The target is a bacterial DUF4926 domain-containing protein.

Target sequence: MKPFDVVRITRLRDDRFALQKPDQLRHPAVGDIGAIVEAYTWPSQAFEVECVDPNSGATVWLEAMYPEELELVQSYS

Starting nanobody, numbered sequentially along the chain: QLQLVESGGGLVQAGGSMRLSCAASRNLLAYISGWHRQAPGKQRELVAKIRTTYTDYADSVKGRFTISRDNTKNTVYLQMNSLKVEDTAVYYCAAIDIYTGETYWGQGTQVTVSS

All structures and binding effects described here are computed; none are measured.

## Candidate 1: position 30

The binder gets leucine in place of Ala30, a CDR1 residue that grazes target Val52, Asp53, Pro54 and Gly57. Carrying this edit, it is probably a weaker binder than the starting design, which remains our template. The complex cannot be modelled confidently; perhaps leucine lacks room here.

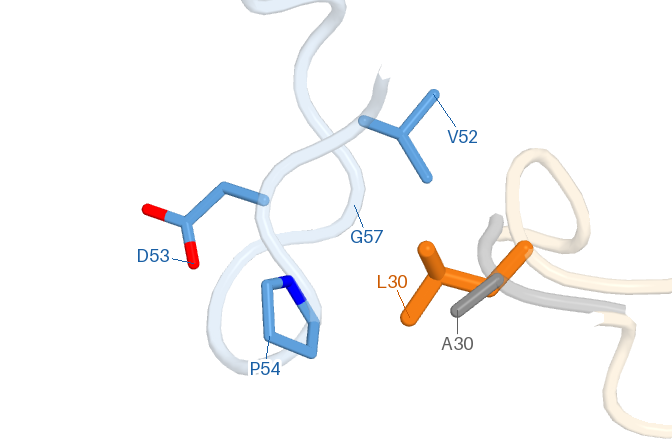
Leucine (orange) in place of Ala30 (gray), with target Val52, Asp53, Pro54 and Gly57 (blue). Each close-up shows one of several predicted models, with close polar atoms joined by dashes; only those that persist from model to model count as bonds in the text.

## Candidate 2: position 52

Next is serine in place of Thr52, which brushes target Glu50 from CDR2. Edited this way, the binder is predicted to bind about as strongly, and the template stays. Serine keeps that light touch, suggesting threonine's methyl contributes little.

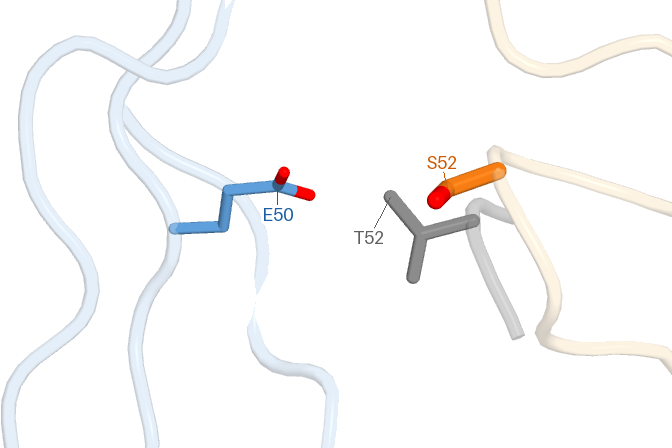
Serine in place of Thr52, beside target Glu50.

## Candidate 3: position 96

In CDR3 we have leucine in place of Ile96, which rests against target Tyr76. The predicted outcome is a large gain, and this becomes the template. Leucine reaches target Gln74 as well as Tyr76. That tyrosine also gains hydrogen bonds to the binder's Gly34 backbone and His36, and packs against the histidine. Moving the side-chain branch away from the backbone probably lets the tyrosine settle in.

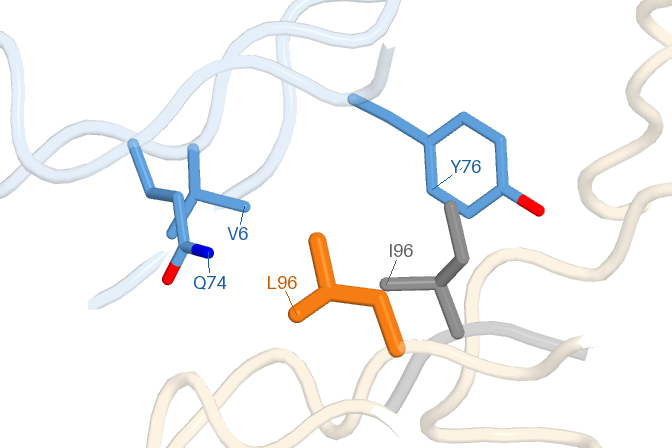
Leucine in place of Ile96, with target Val6, Gln74 and Tyr76.

## Candidate 4: position 94

This candidate has tyrosine in place of Ala94, which just reaches target Tyr76. The edit likely disfavors complex formation strongly and is dropped. No reliable pose emerges, though a ring here could plausibly crowd out the target's tyrosine.

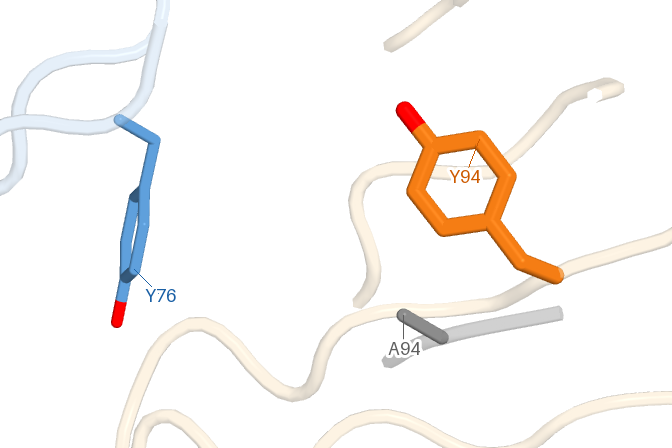
Tyrosine in place of Ala94, beside target Tyr76.

## Candidate 5: positions 51, 52 and 96

Three edits come together: asparagine in place of Arg51, arginine in place of Thr52 and isoleucine in place of Leu96. Arg51 lies against target Phe4 and Ala35 and salt-bridges Glu50, which Thr52 brushes; Leu96 contacts target Gln74 and Tyr76. Carrying these, the binder is probably far weaker than the template, which stays.

The pose shifts. Asn51 meets target Phe4, Val37 and the Ile36 backbone, while Arg52 takes over the salt bridge. Binder Gly34 and His36 lose target Tyr76, so undoing candidate 3 probably contributes, though no edit is isolated here.

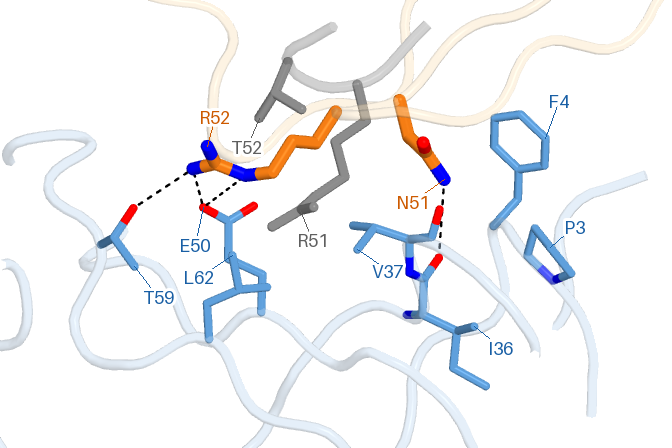
Asparagine in place of Arg51 and arginine in place of Thr52, with target Phe4, Val37 and Glu50.

## Candidate 6: position 98

The edit is phenylalanine in place of Ile98, which leans on target Val6. With it, the binder is expected to bind less strongly, so isoleucine stays. The ring adds target Ile33, Ala35 and Val52 to its contacts, but may be too bulky to sit comfortably.

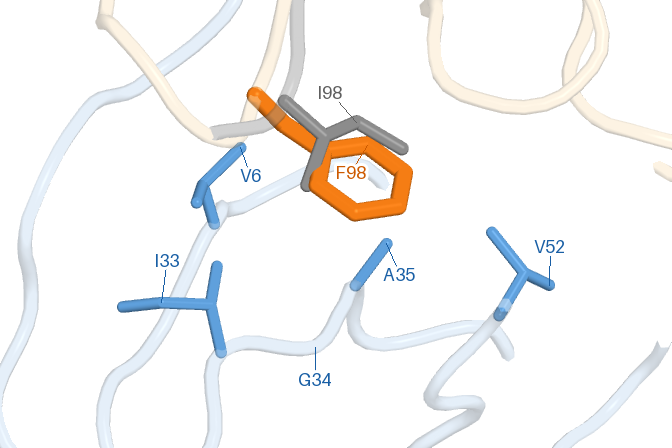
Phenylalanine in place of Ile98, with target Val6, Ile33, Ala35 and Val52.

## Candidate 7: positions 26, 29 and 99

Here we have glycine in place of Arg26, isoleucine in place of Leu29 and aspartate in place of Tyr99. Arg26 skims target Pro54 and Asn55, and Leu29 sits on target Gly57. Tyr99 covers target Ile33, Val52 and Pro54, hydrogen-bonding to the Val52 backbone. Against the template, the computed outcome is a loss, and nothing is kept.

Gly26 has no lasting contact, Ile29 moves to target Pro54, and Asp99 scarcely reaches target Ile33. Trading a ring for a charge on this hydrophobic patch is one plausible cost.

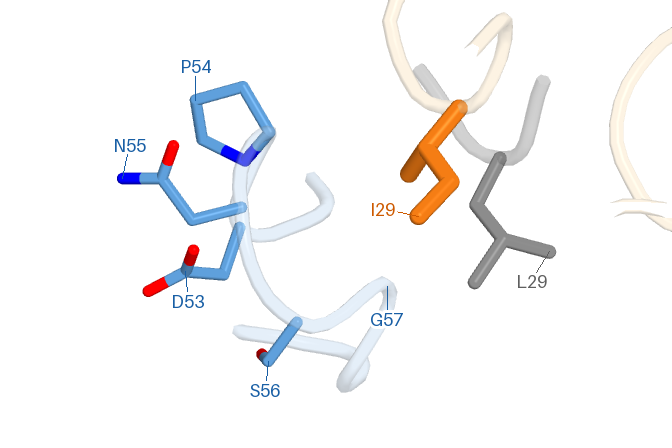
Isoleucine in place of Leu29, with target Asp53 through Gly57.

## Candidate 8: positions 56, 96 and 101

This combines glycine in place of Asp56, phenylalanine in place of Leu96 and arginine in place of Gly101. Asp56 grazes target Phe4, Leu96 contacts target Gln74 and Tyr76, and Gly101's backbone hydrogen-bonds to that glutamine. The set likely disfavors complex formation and is dropped.

Gly56 and Phe96 keep those neighbors, but target Tyr76 loses contacts with binder Gly34, His36 and Leu46. Arg101 lies against target Val73 and Gln74, near Arg8. Crowding and charge repulsion could both contribute.

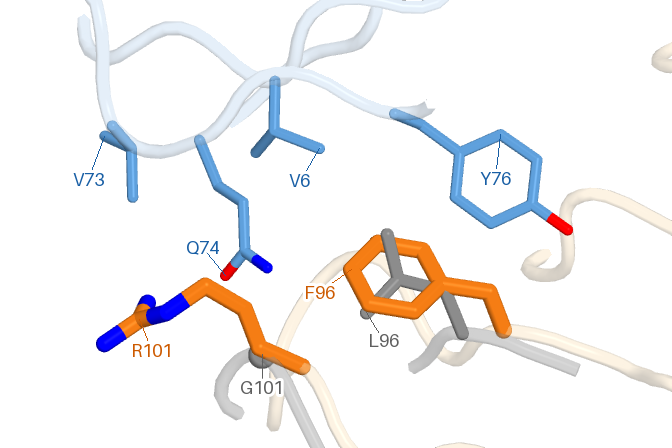
Phenylalanine in place of Leu96 and arginine in place of Gly101, with target Val73, Gln74 and Tyr76.

## Candidate 9: position 29

Now isoleucine in place of Leu29, the residue on target Gly57, comes alone. Carrying it, the binder is probably weaker than the template, so leucine stays. Isoleucine keeps that contact, while binder Tyr99 stops packing against target Val52. The contacts give no firm explanation; branching beside the backbone may suit this loop poorly.

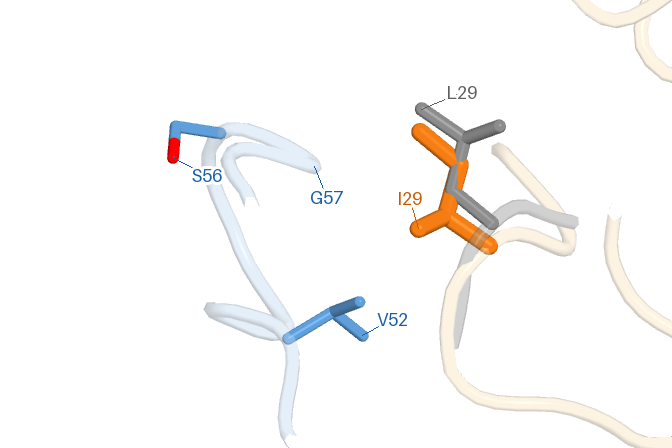
Isoleucine in place of Leu29, with target Val52, Ser56 and Gly57.

## Candidate 10: position 54

CDR2 receives isoleucine in place of Tyr54, which touches target Val37. So edited, the binder is predicted to bind more strongly and becomes the template. Isoleucine contacts both target Phe4 and Val37, suggesting that a compact aliphatic group fits this hydrophobic surface better.

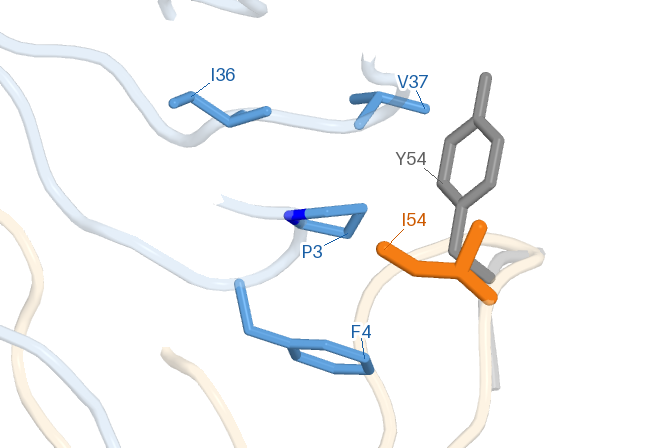
Isoleucine in place of Tyr54, with target Phe4 and Val37.

## Candidate 11: positions 96, 98 and 99

CDR3 takes isoleucine in place of Leu96, leucine in place of Ile98 and phenylalanine in place of Tyr99. On the target, the old residues respectively contact Gln74 and Tyr76; Val6; and Ile33, Val52 and Pro54. The modelled outcome is a large loss, and the template stands.

Ile96 gives up target Gln74, Leu98 makes only glancing contacts, and Phe99 lacks the hydroxyl that bonded to target Val52. Binder His36 also loses its hydrogen bond to target Tyr76. Candidate 3 makes position 96 a suspect, but the effects cannot be separated.

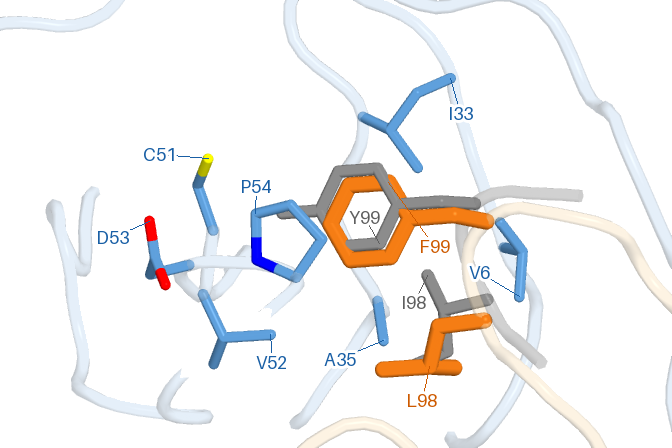
Phenylalanine in place of Tyr99 and leucine in place of Ile98, with target Val6, Ile33, Val52 and Pro54.

## Candidate 12: position 29

This candidate has phenylalanine in place of Leu29, which rests on target Gly57. The edit likely leaves complex formation about unchanged and is not kept. The ring spreads over target Pro54 through Gly57, and other contacts come and go, apparently for no net benefit.

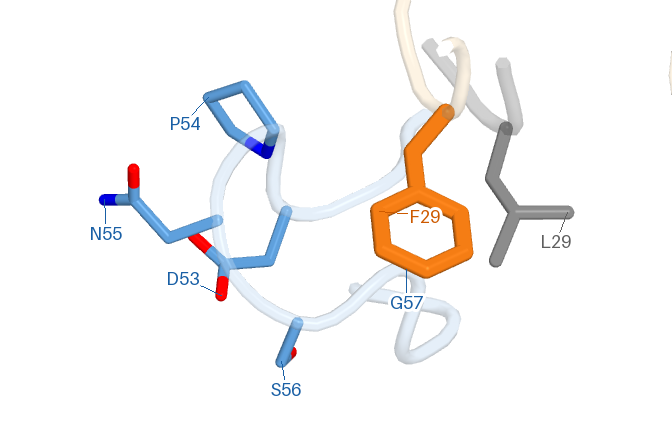
Phenylalanine in place of Leu29, with target Asp53 through Gly57.

## Candidate 13: position 26

Next is proline in place of Arg26, which skims target Pro54 and Asn55. Carrying proline, the binder is probably weaker than the template, so arginine stays. Pro26 makes no stable contact; binder Leu29 gains target Ser56, and binder Arg51 loses target Ala35. Proline may constrain CDR1 unfavorably, or arginine's light contacts may matter.

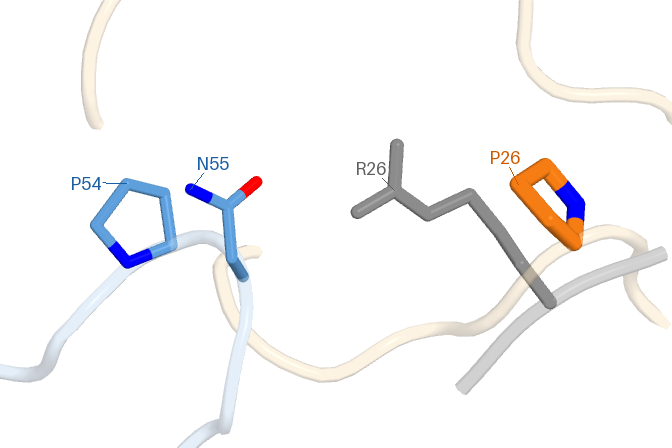
Proline in place of Arg26, with target Pro54 and Asn55.

## Candidate 14: position 51

The edit is phenylalanine in place of Arg51, which lies against target Phe4 and Ala35 and salt-bridges Glu50. With this change the binder is expected to bind more strongly, and it becomes the template. The ring contacts target Phe4, Ala35 and Val37. Binder Thr52 now packs against target Glu50, though binder Tyr99 loses its packing with target Val52. Covering the hydrophobic patch seems worth more than the salt bridge.

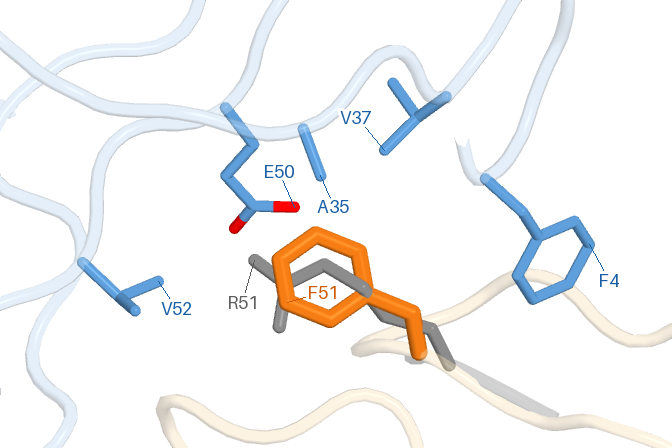
Phenylalanine in place of Arg51, with target Phe4, Ala35, Val37 and Glu50.

## Candidate 15: positions 29, 96 and 98

We have histidine in place of Leu29, phenylalanine in place of Leu96 and valine in place of Ile98. The old residues' target partners are, respectively, Gly57; Gln74 and Tyr76; and Val6. Relative to the template, the predicted outcome is a loss, and the edits are dropped.

All three keep their partners, but target Tyr76 loses contacts with binder Gly34, His36 and Leu46. Candidate 8 shows the same pattern, which points toward Phe96 without isolating it.

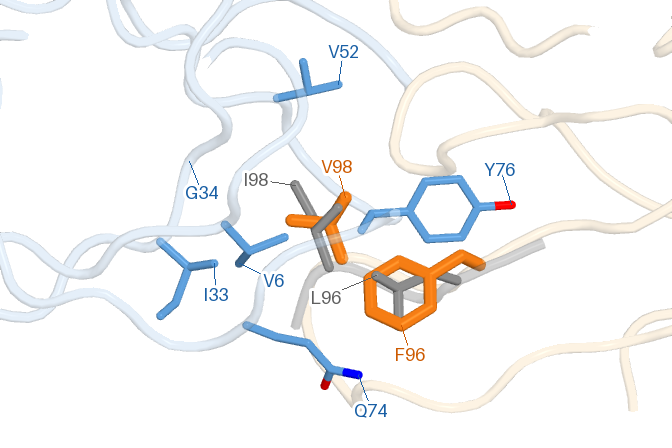
Phenylalanine in place of Leu96 and valine in place of Ile98, with target Val6, Gln74 and Tyr76.

## Candidate 16: position 98

Here leucine in place of Ile98, the residue against target Val6, comes alone. It likely leaves complex formation essentially unaffected, and the template stays. Leucine keeps the contact, so either isomer seems to fit.

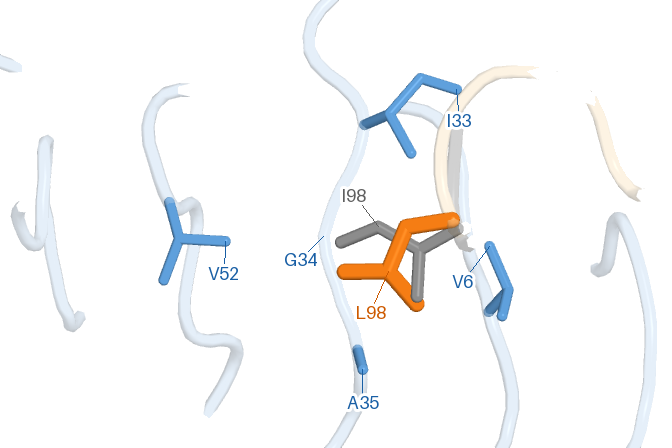
Leucine in place of Ile98, with target Val6, Ile33 and Val52.

## Candidate 17: positions 26, 51 and 99

This combines aspartate in place of Arg26, threonine in place of Phe51 and asparagine in place of Tyr99. In the template, Arg26 hydrogen-bonds to the target's Pro54 backbone, and Phe51 covers target Phe4, Ala35 and Val37. Tyr99 engages target Ile33, Pro54 and the Val52 backbone. Carrying these edits, the binder is probably far weaker, and none is kept.

Asp26 loses steady contact, Thr51 retains only target Phe4, and Asn99 only target Pro54. New contacts from binder Thr53 to target Val37 and Glu50 apparently cannot offset these losses.

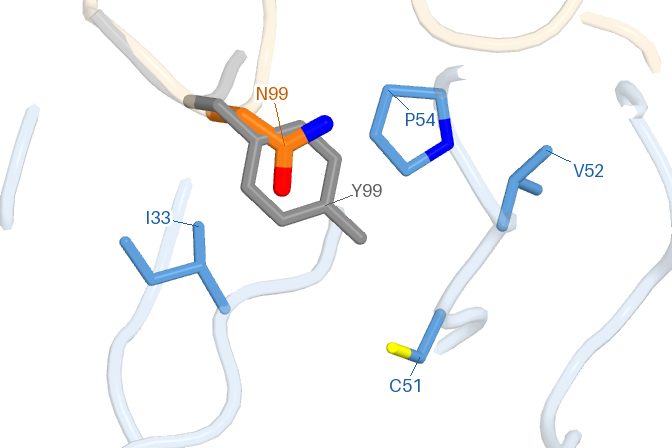
Asparagine in place of Tyr99, with target Ile33, Val52 and Pro54.

## Candidate 18: positions 29, 33 and 52

The edits are phenylalanine in place of Leu29, valine in place of Ser33 and serine in place of Thr52. Leu29 sits on target Gly57, Ser33 grazes target Tyr76, and Thr52 packs against and hydrogen-bonds to target Glu50. So edited, the binder is predicted to bind more strongly, and all three are kept.

Phe29 spans target Asn55 through Gly57, Val33 still only grazes the tyrosine, and Ser52 keeps the hydrogen bond. Binder Asn27 gains a hydrogen bond to the target's Pro54 backbone. Target Tyr76 gains one to the binder's Ala94 backbone but loses one to binder Lys49. Phe29 and Ser52 each look neutral on earlier templates, so either Val33 or the combination could be responsible.

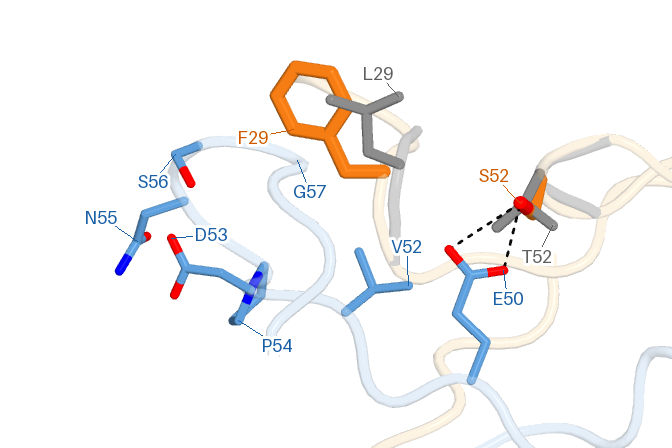
Phenylalanine in place of Leu29 and serine in place of Thr52, with target Glu50 and Asn55 through Gly57.

## What the target wants

Candidate 18 is the best overall, predicted to bind far more strongly than the start. It carries forward Phe29, Val33, Phe51, Ser52, Ile54 and Leu96.

Final sequence: QLQLVESGGGLVQAGGSMRLSCAASRNLFAYIVGWHRQAPGKQRELVAKIFSTITDYADSVKGRFTISRDNTKNTVYLQMNSLKVEDTAVYYCAALDIYTGETYWGQGTQVTVSS

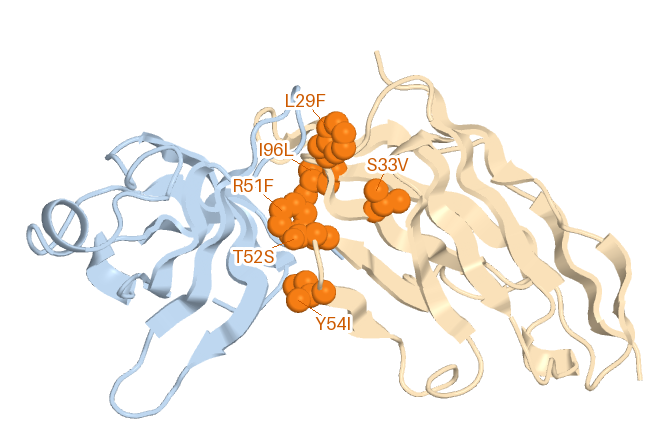
The final complex, with the target pale blue, the binder pale orange and side chains that differ from the start as orange spheres.

Above all, the predictions favor a snug seat for target Tyr76: leucine at binder position 96, a small residue at 94, and binder Gly34, His36 and Leu46 around the ring. Over target Phe4, Ala35 and Val37 they favor hydrophobic cover, with phenylalanine at binder position 51 and isoleucine at 54, even at the cost of a salt bridge.

Elsewhere on the binder, they favor isoleucine or leucine at 98 against target Val6, leucine or phenylalanine at 29 against target Gly57, and serine or threonine at 52 beside target Glu50. Binder Tyr99 looks worth keeping for both ring and hydroxyl, although it is only ever replaced alongside other edits.

The predictions argue against isoleucine at binder positions 96 and 29, bulk at 30 and 94, phenylalanine at 98 and proline at 26. Less certainly, they also disfavor phenylalanine at 96 and a positive charge near target Arg8.